# Fitting a minibinder to a peptidase, replacement by replacement

Exposed hydrophobic side chains lie beside a run of lysine and arginine at this site on a peptidase from a Gammaproteobacteria bacterium. A binder has to cover the oily surface while leaving those charges with partners or water. Every structure and binding outcome here was computed rather than measured.

Target sequence: MSEIKKISINQIGTSDNSGENCSASEPFALRVLDSSMSPEFEVDHIIIIDPSITPKTGDYVLYETNNSLILREIKITDKIVLKALNSSFKELTIEDTTSVLGVVTQRSGKRRKFHKKYN

Starting 82-residue minibinder: EEIWEDEDGDKHLVKIEKGEENGRKVYRVEISRDGRPLRVIFRNYSLKEVEEMIMPLIYIGKYSNYSKLLLNINPKDKRILQ

This is the structural model for those sequences.
Amino acid sequence: MSEIKKISINQIGTSDNSGENCSASEPFALRVLDSSMSPEFEVDHIIIIDPSITPKTGDYVLYETNNSLILREIKITDKIVLKALNSSFKELTIEDTTSVLGVVTQRSGKRRKFHKKYN
Amino acid sequence: EEIWEDEDGDKHLVKIEKGEENGRKVYRVEISRDGRPLRVIFRNYSLKEVEEMIMPLIYIGKYSNYSKLLLNINPKDKRILQ
Repeated sequence: MSEIKKISINQIGTSDNSGENCSASEPFALRVLDSSMSPEFEVDHIIIIDPSITPKTGDYVLYETNNSLILREIKITDKIVLKALNSSFKELTIEDTTSVLGVVTQRSGKRRKFHKKYN
Repeated sequence: EEIWEDEDGDKHLVKIEKGEENGRKVYRVEISRDGRPLRVIFRNYSLKEVEEMIMPLIYIGKYSNYSKLLLNINPKDKRILQ
């Protein structure tokens, strides 16, 4: 399984070397490393995650489990389901959205046609 | 510093600087169009990988107003802010 990686930038917070939590809600980028959301999100697409957005049914969310990051479509009814668009990957039922790190707002790739905004 | 051209013919000034964060190698990338910079930090990427991501980031910068972004390459790194 591929992994999603993130670069931390503690030194560019609102004050020098004291930005421990001050940038926690800022959008960040990830490179897609697996096929779990193919064909919508392909390996080496870049996605933008906005932690300030409350997830709603149909959103694509970044979810943390066991120190791994996974990308899924969320469905919120009487229970909360995280579905992979690639049927070879298992869906998850979760109890709450505490471990949802944010909602995908953009996708990009090496060609202009791969750029897409999500509400 | 280099000029990168996108598929629409628009030109972007790309500056890649090698740096260090907590004893680890990073690349700091600045992509500017019309004097509007987008700053991206890459941790634990090779220079080749950074260069491969420039075009996706050009399009992000073109269609959004972000001034900085983190590019996540390791799930554990997201914990620094928590």

In the starting model, a binder helix laid Met53, Pro56 and Ile60 across target Ile46 and Ile48. The following loop hydrogen-bonded to the backbone of target Ala29, while binder Glu7 and Asp8 paired with target Arg111 and Arg112. Each trial modified the best design so far, called the template.

## Trial 1: Y66L

Y66L left predicted binding about the same, and the template stayed. Tyr66 had touched target Pro27 and Ile48, whereas the smaller leucine reached only Pro27, suggesting that the Ile48 contact was dispensable here.

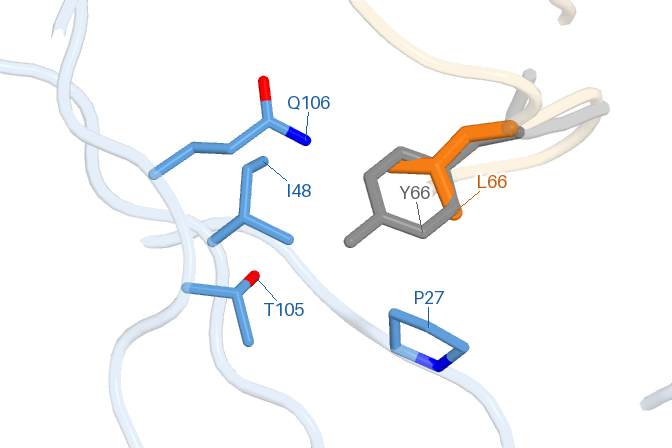
Y66L, with the old side chain in gray, the new in orange, and target residues including Pro27 and Ile48 in blue. The close-ups each come from a single predicted structure, whose polar contacts are dashed; a bond that most other predictions lack is treated as absent in the text.

## Trial 2: I73P

I73P was predicted to improve binding and entered the template. Ile73 had no consistent partner, and proline only grazed target Gln11. Proline restricts the backbone, so it may have favored a useful loop shape.

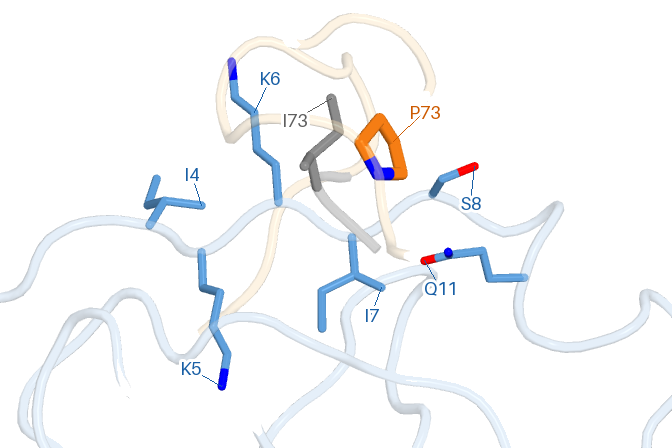
I73P near target Ile7, Ser8 and Gln11.

## Trial 3: N74Q

With N74Q, predicted binding was weaker, so Asn74 stayed. It had held no steady contact, and glutamine merely brushed target Cys22. The binder shifted, separating its Leu69 from target Phe28 and its Asn72 from target Leu30, which may explain the cost.

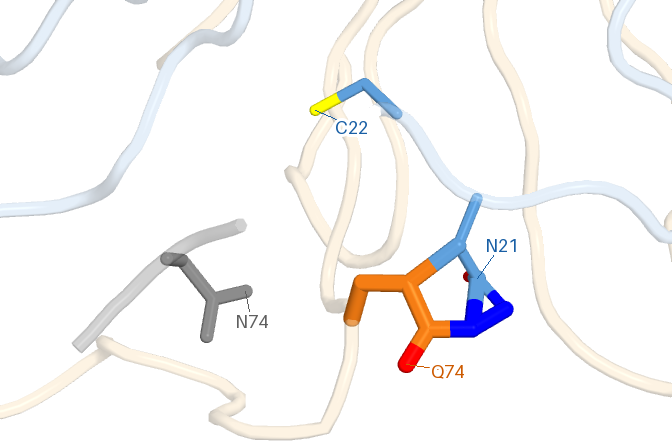
N74Q beside target Asn21 and Cys22, with the old binder overlaid on the new pose.

## Trial 4: M53Q, N72D and K78L

Together, M53Q, N72D and K78L were predicted to impair binding and were dropped. Gln53 loosened methionine's hold on target Arg31 and Ile46. Asp72 lost asparagine's contact with target Leu30 and backbone bond to Ala29, while the previously free position 78 skimmed target Leu33. Binder Glu49 also lost its salt bridge to target Arg31. No single replacement could be blamed.

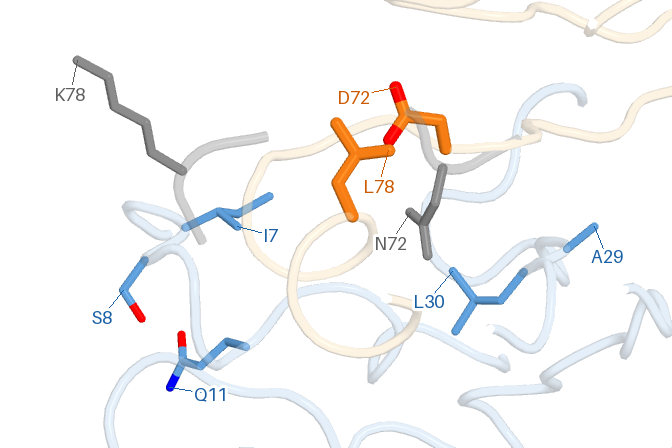
N72D and K78L with target Ile7, Ala29 and Leu30.

## Trial 5: Y45K, M53Q and L70F

Predicted binding weakened with Y45K, M53Q and L70F, and none was kept. Lys45 put a positive charge near target Arg31, which tyrosine had lightly touched. Gln53 again packed loosely, and the binder's Glu49 bridge broke. Phe70 preserved the backbone bond to target Ala29. Repulsion and poorer packing were both plausible causes.

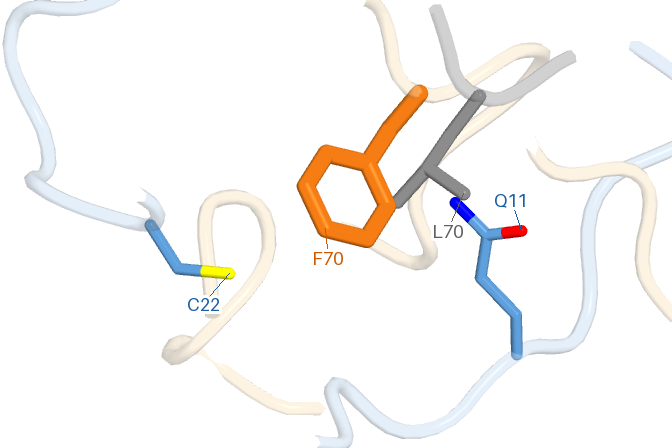
L70F with target Gln11 and Cys22.

## Trial 6: E21L and K78L

E21L and K78L made little difference to predicted binding and were not retained. Both positions went from idle to engaged, Leu21 against target Lys6 and Leu78 against target Leu69. Extra contacts alone were evidently not enough.

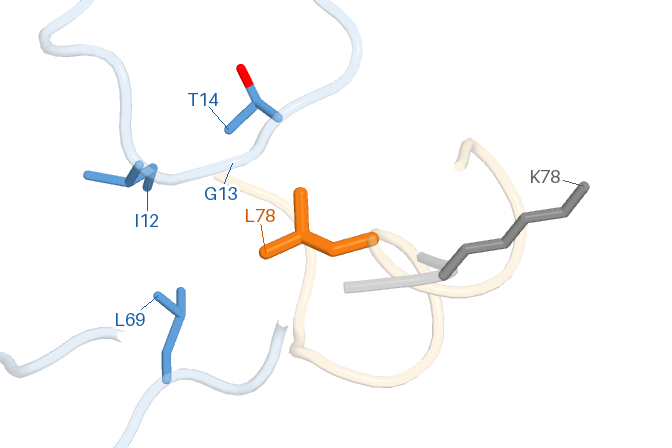
K78L near target Ile12 and Leu69, with the old binder overlaid on the new pose.

## Trial 7: I80W

After I80W, predicted binding was essentially unchanged, and the template stood. Tryptophan reached target Leu30 where isoleucine had lacked a stable partner, but the contact brought no clear benefit.

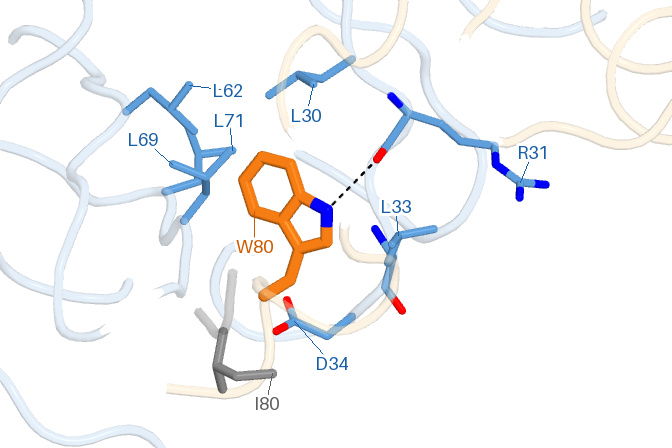
I80W near target Leu30, Leu33 and Leu69, with the old binder superimposed.

## Trial 8: I60L and I80W

Combining I60L with I80W was predicted to impair binding, so both were discarded. Leu60 kept isoleucine's target partners, Ile48, Gln106 and Ser108, but Trp80 made only glancing contacts and binder Ser64 lost its hydrogen bond to target Gln106. Since I80W alone was neutral, leucine's different branching probably mattered, at least in this pairing.

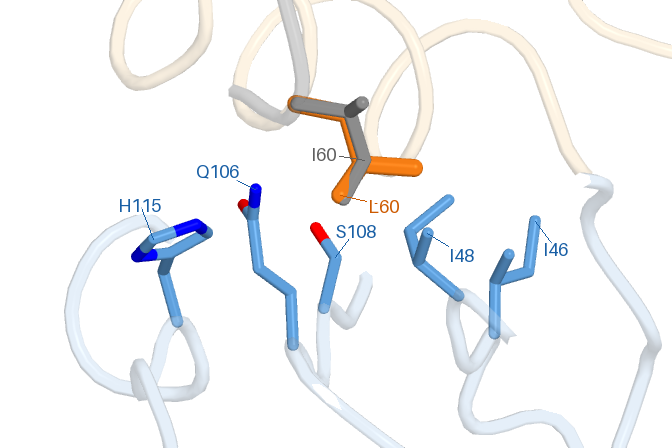
I60L against target Ile46, Ile48, Gln106 and Ser108.

## Trial 9: N72F, P75S and L81N

N72F, P75S and L81N gave stronger predicted binding, and all were carried forward. Phe72 kept asparagine's backbone bond to target Ala29 and contact with Leu30, adding target Ile7, Ile9, Ile12 and Leu69. Positions 75 and 81 gave up packing against target Leu33 and Leu69, respectively. Filling a hydrophobic cluster with a ring was an appealing explanation, though N72F was never tested alone.

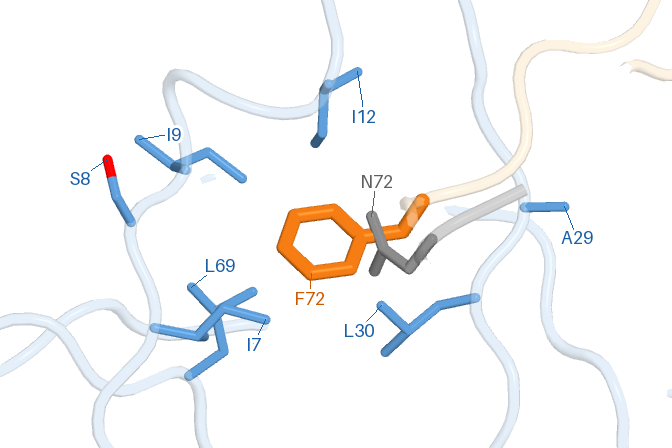
N72F among target Ile7, Ile9, Ile12, Leu30 and Leu69.

## Trial 10: L70K

Predicted binding was far weaker with L70K, which was rejected. Lysine maintained the backbone bond to target Ala29 but lost leucine's contacts with target Asp16 and Phe28. Binder Phe72 also lost some packing. A charged side chain seemed a poor neighbor for the target's aromatic ring.

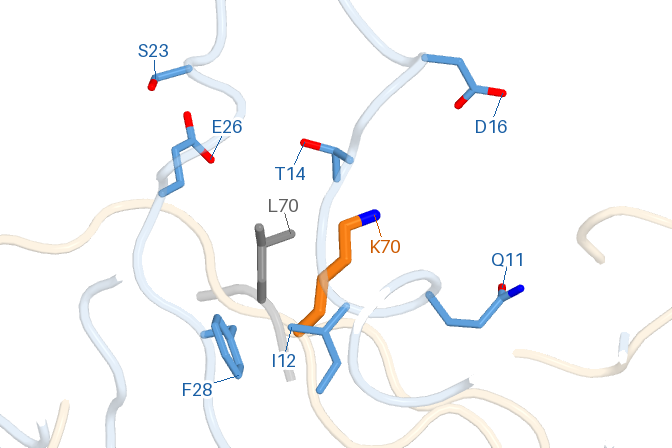
L70K near target Ile12, Asp16 and Phe28.

## Trial 11: Y66E

Y66E was predicted to impair binding severely, so tyrosine remained. Glutamate still touched target Pro27, but binder Ile60, Leu69 and Leu70 slipped off target Ile46, Ala29 and Phe28, respectively, as packing partners. Because leucine had been tolerated earlier, charge beside a nonpolar surface was a likelier problem than the missing ring.

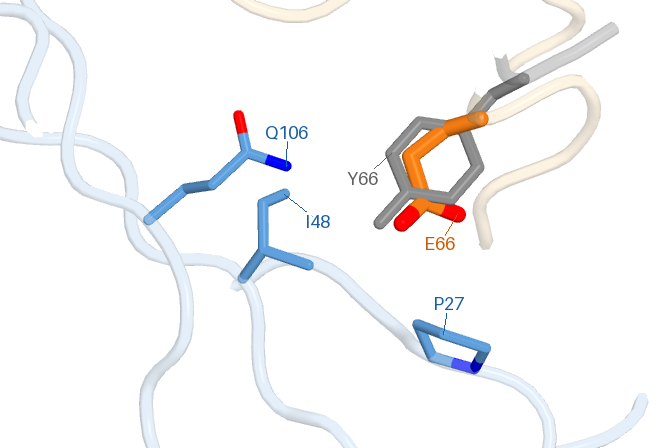
Y66E with target Pro27, Ile48 and Gln106.

## Trial 12: P56L

P56L made predicted binding much weaker and was set aside. Proline had nestled against target Ile46, Ser108, Gly109 and Lys110. Leucine kept the backbone bond to Ser108 but traded packing there for target His45, and binder Ser64 lost its hydrogen bond. Proline's compact shape may have fitted this spot better.

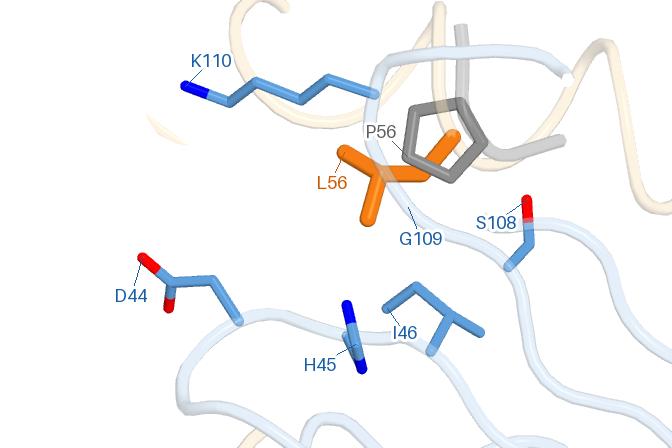
P56L beside target His45, Ile46, Ser108 and Lys110.

## Trial 13: L70F

On its own, L70F was predicted to improve binding and joined the template. Phenylalanine retained target Phe28 and the Ala29 backbone bond, exchanging leucine's contact with target Asp16 for Ile12, probably a better hydrophobic match. Its earlier setback had come with other replacements and a different template.

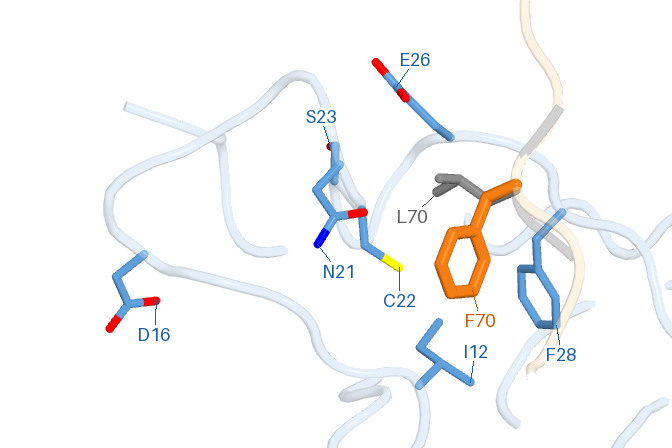
L70F with target Ile12, Asp16 and Phe28.

## Trial 14: E1Q and N81E

Predicted binding grew stronger with E1Q and N81E, and both were kept. Position 1 had no lasting contact before or after, and Glu81 lost asparagine's faint contacts with target Asp34 and Ile70. The contacts did not explain this gain.

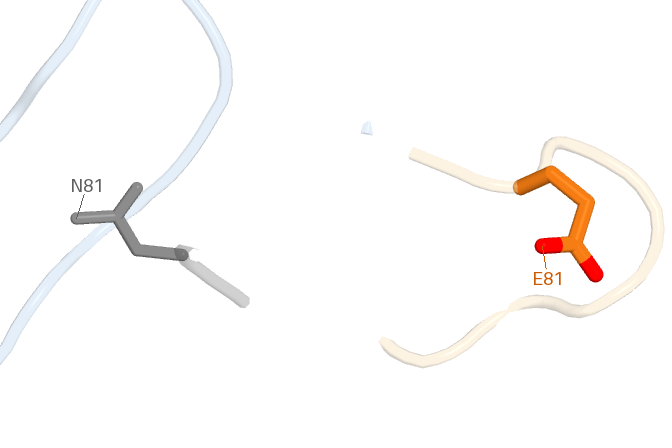
N81E with the old binder superimposed and no target residue close enough to draw.

## Trial 15: Y45V

Y45V sharply weakened predicted binding and was not adopted. Valine lost only tyrosine's light touch on target Arg31, but binder Leu57 and Ile60 both came away from target Ile46. Tyrosine may have helped position the helix indirectly.

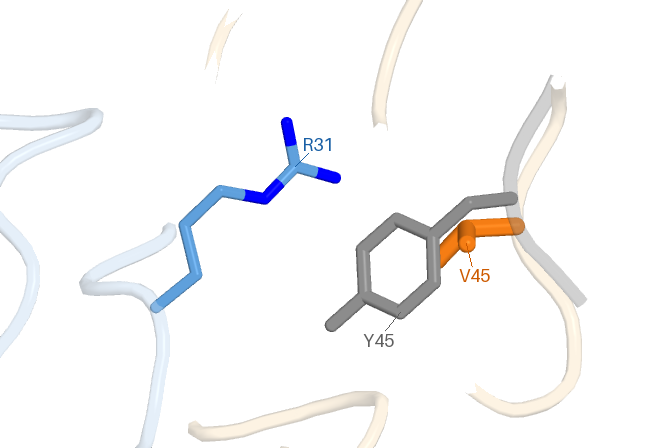
Y45V beside target Arg31.

## Trial 16: L47K, M53Q and F70I

L47K, M53Q and F70I were predicted to impair binding greatly, leaving the template unchanged. Position 47 stayed off the interface, and Gln53 again barely reached target Arg31 and Ile46. Ile70 lost phenylalanine's packing and its backbone bond to target Ala29. Changes in the helix, the loop or both could have been responsible.

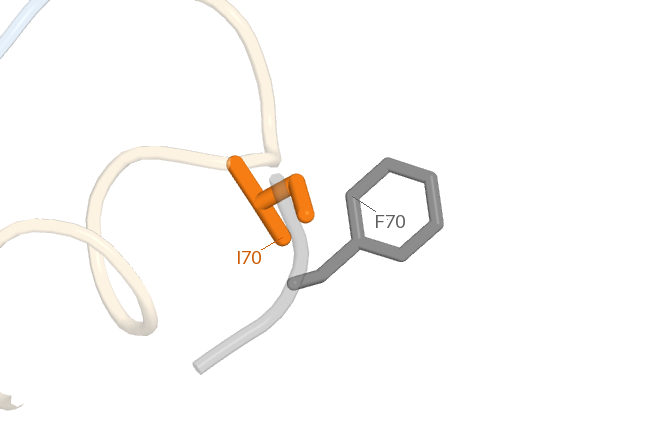
F70I with the old binder superimposed and no target residue near enough to show.

## Trial 17: I80V

I80V had no appreciable effect on predicted binding and was not kept. Neither side chain held a steady target contact, consistent with a tolerant position.

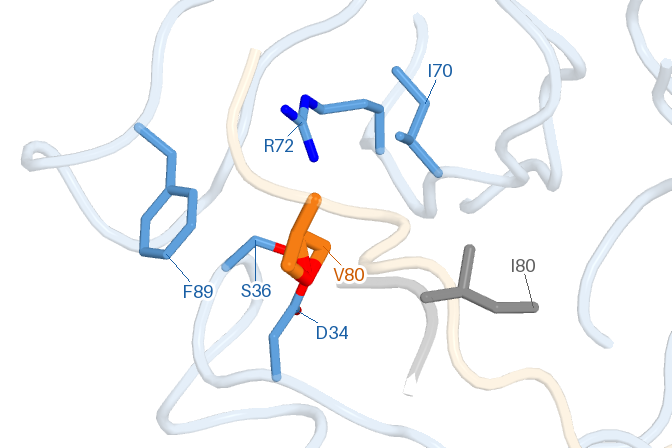
I80V with target Asp34, Ile70 and Phe89, and the old binder superimposed.

## The resulting design

The best design came from trial 14 and differed from the start by E1Q, L70F, N72F, I73P, P75S and L81E. Its predicted binding was far stronger than the starting design's, and its interface was modelled with confidence.

Final sequence: QEIWEDEDGDKHLVKIEKGEENGRKVYRVEISRDGRPLRVIFRNYSLKEVEEMIMPLIYIGKYSNYSKLFLFPNSKDKRIEQ

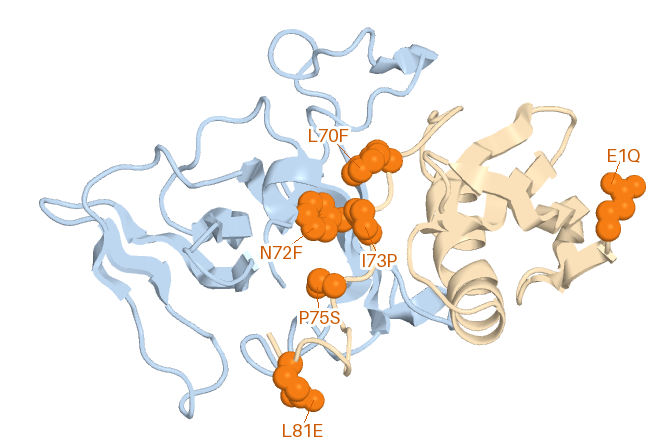
The final complex, with the target pale blue, the binder pale orange and the changed side chains as orange spheres.

## What this target wants

The predictions favored a binder loop that combined backbone hydrogen bonds to target Ala29 with large hydrophobic side chains. Binder Phe70 covered target Ile12 and Phe28, while Phe72 met target Ile9, Leu30 and Leu69. Proline at binder position 73 helped, perhaps through loop shape, and Asn74, which ended up hydrogen-bonded to target Arg31, was preferred to glutamine.

Along the binder helix, the favored design kept nonpolar Met53, Pro56, Leu57 and Ile60 around target Ile46, with Tyr45 in the preceding loop. Binder Glu7, Asp8 and Glu49 supplied acidic partners for target Arg111, Arg112 and Arg31, though no trial varied them.

The predictions argued against lysine at binder position 70, glutamate at 66, leucine at 56 and valine at 45. Every combination containing M53Q also fared worse, although that replacement was never isolated. Adding hydrophobic contacts at binder positions 21, 78 and 80 offered no clear predicted benefit.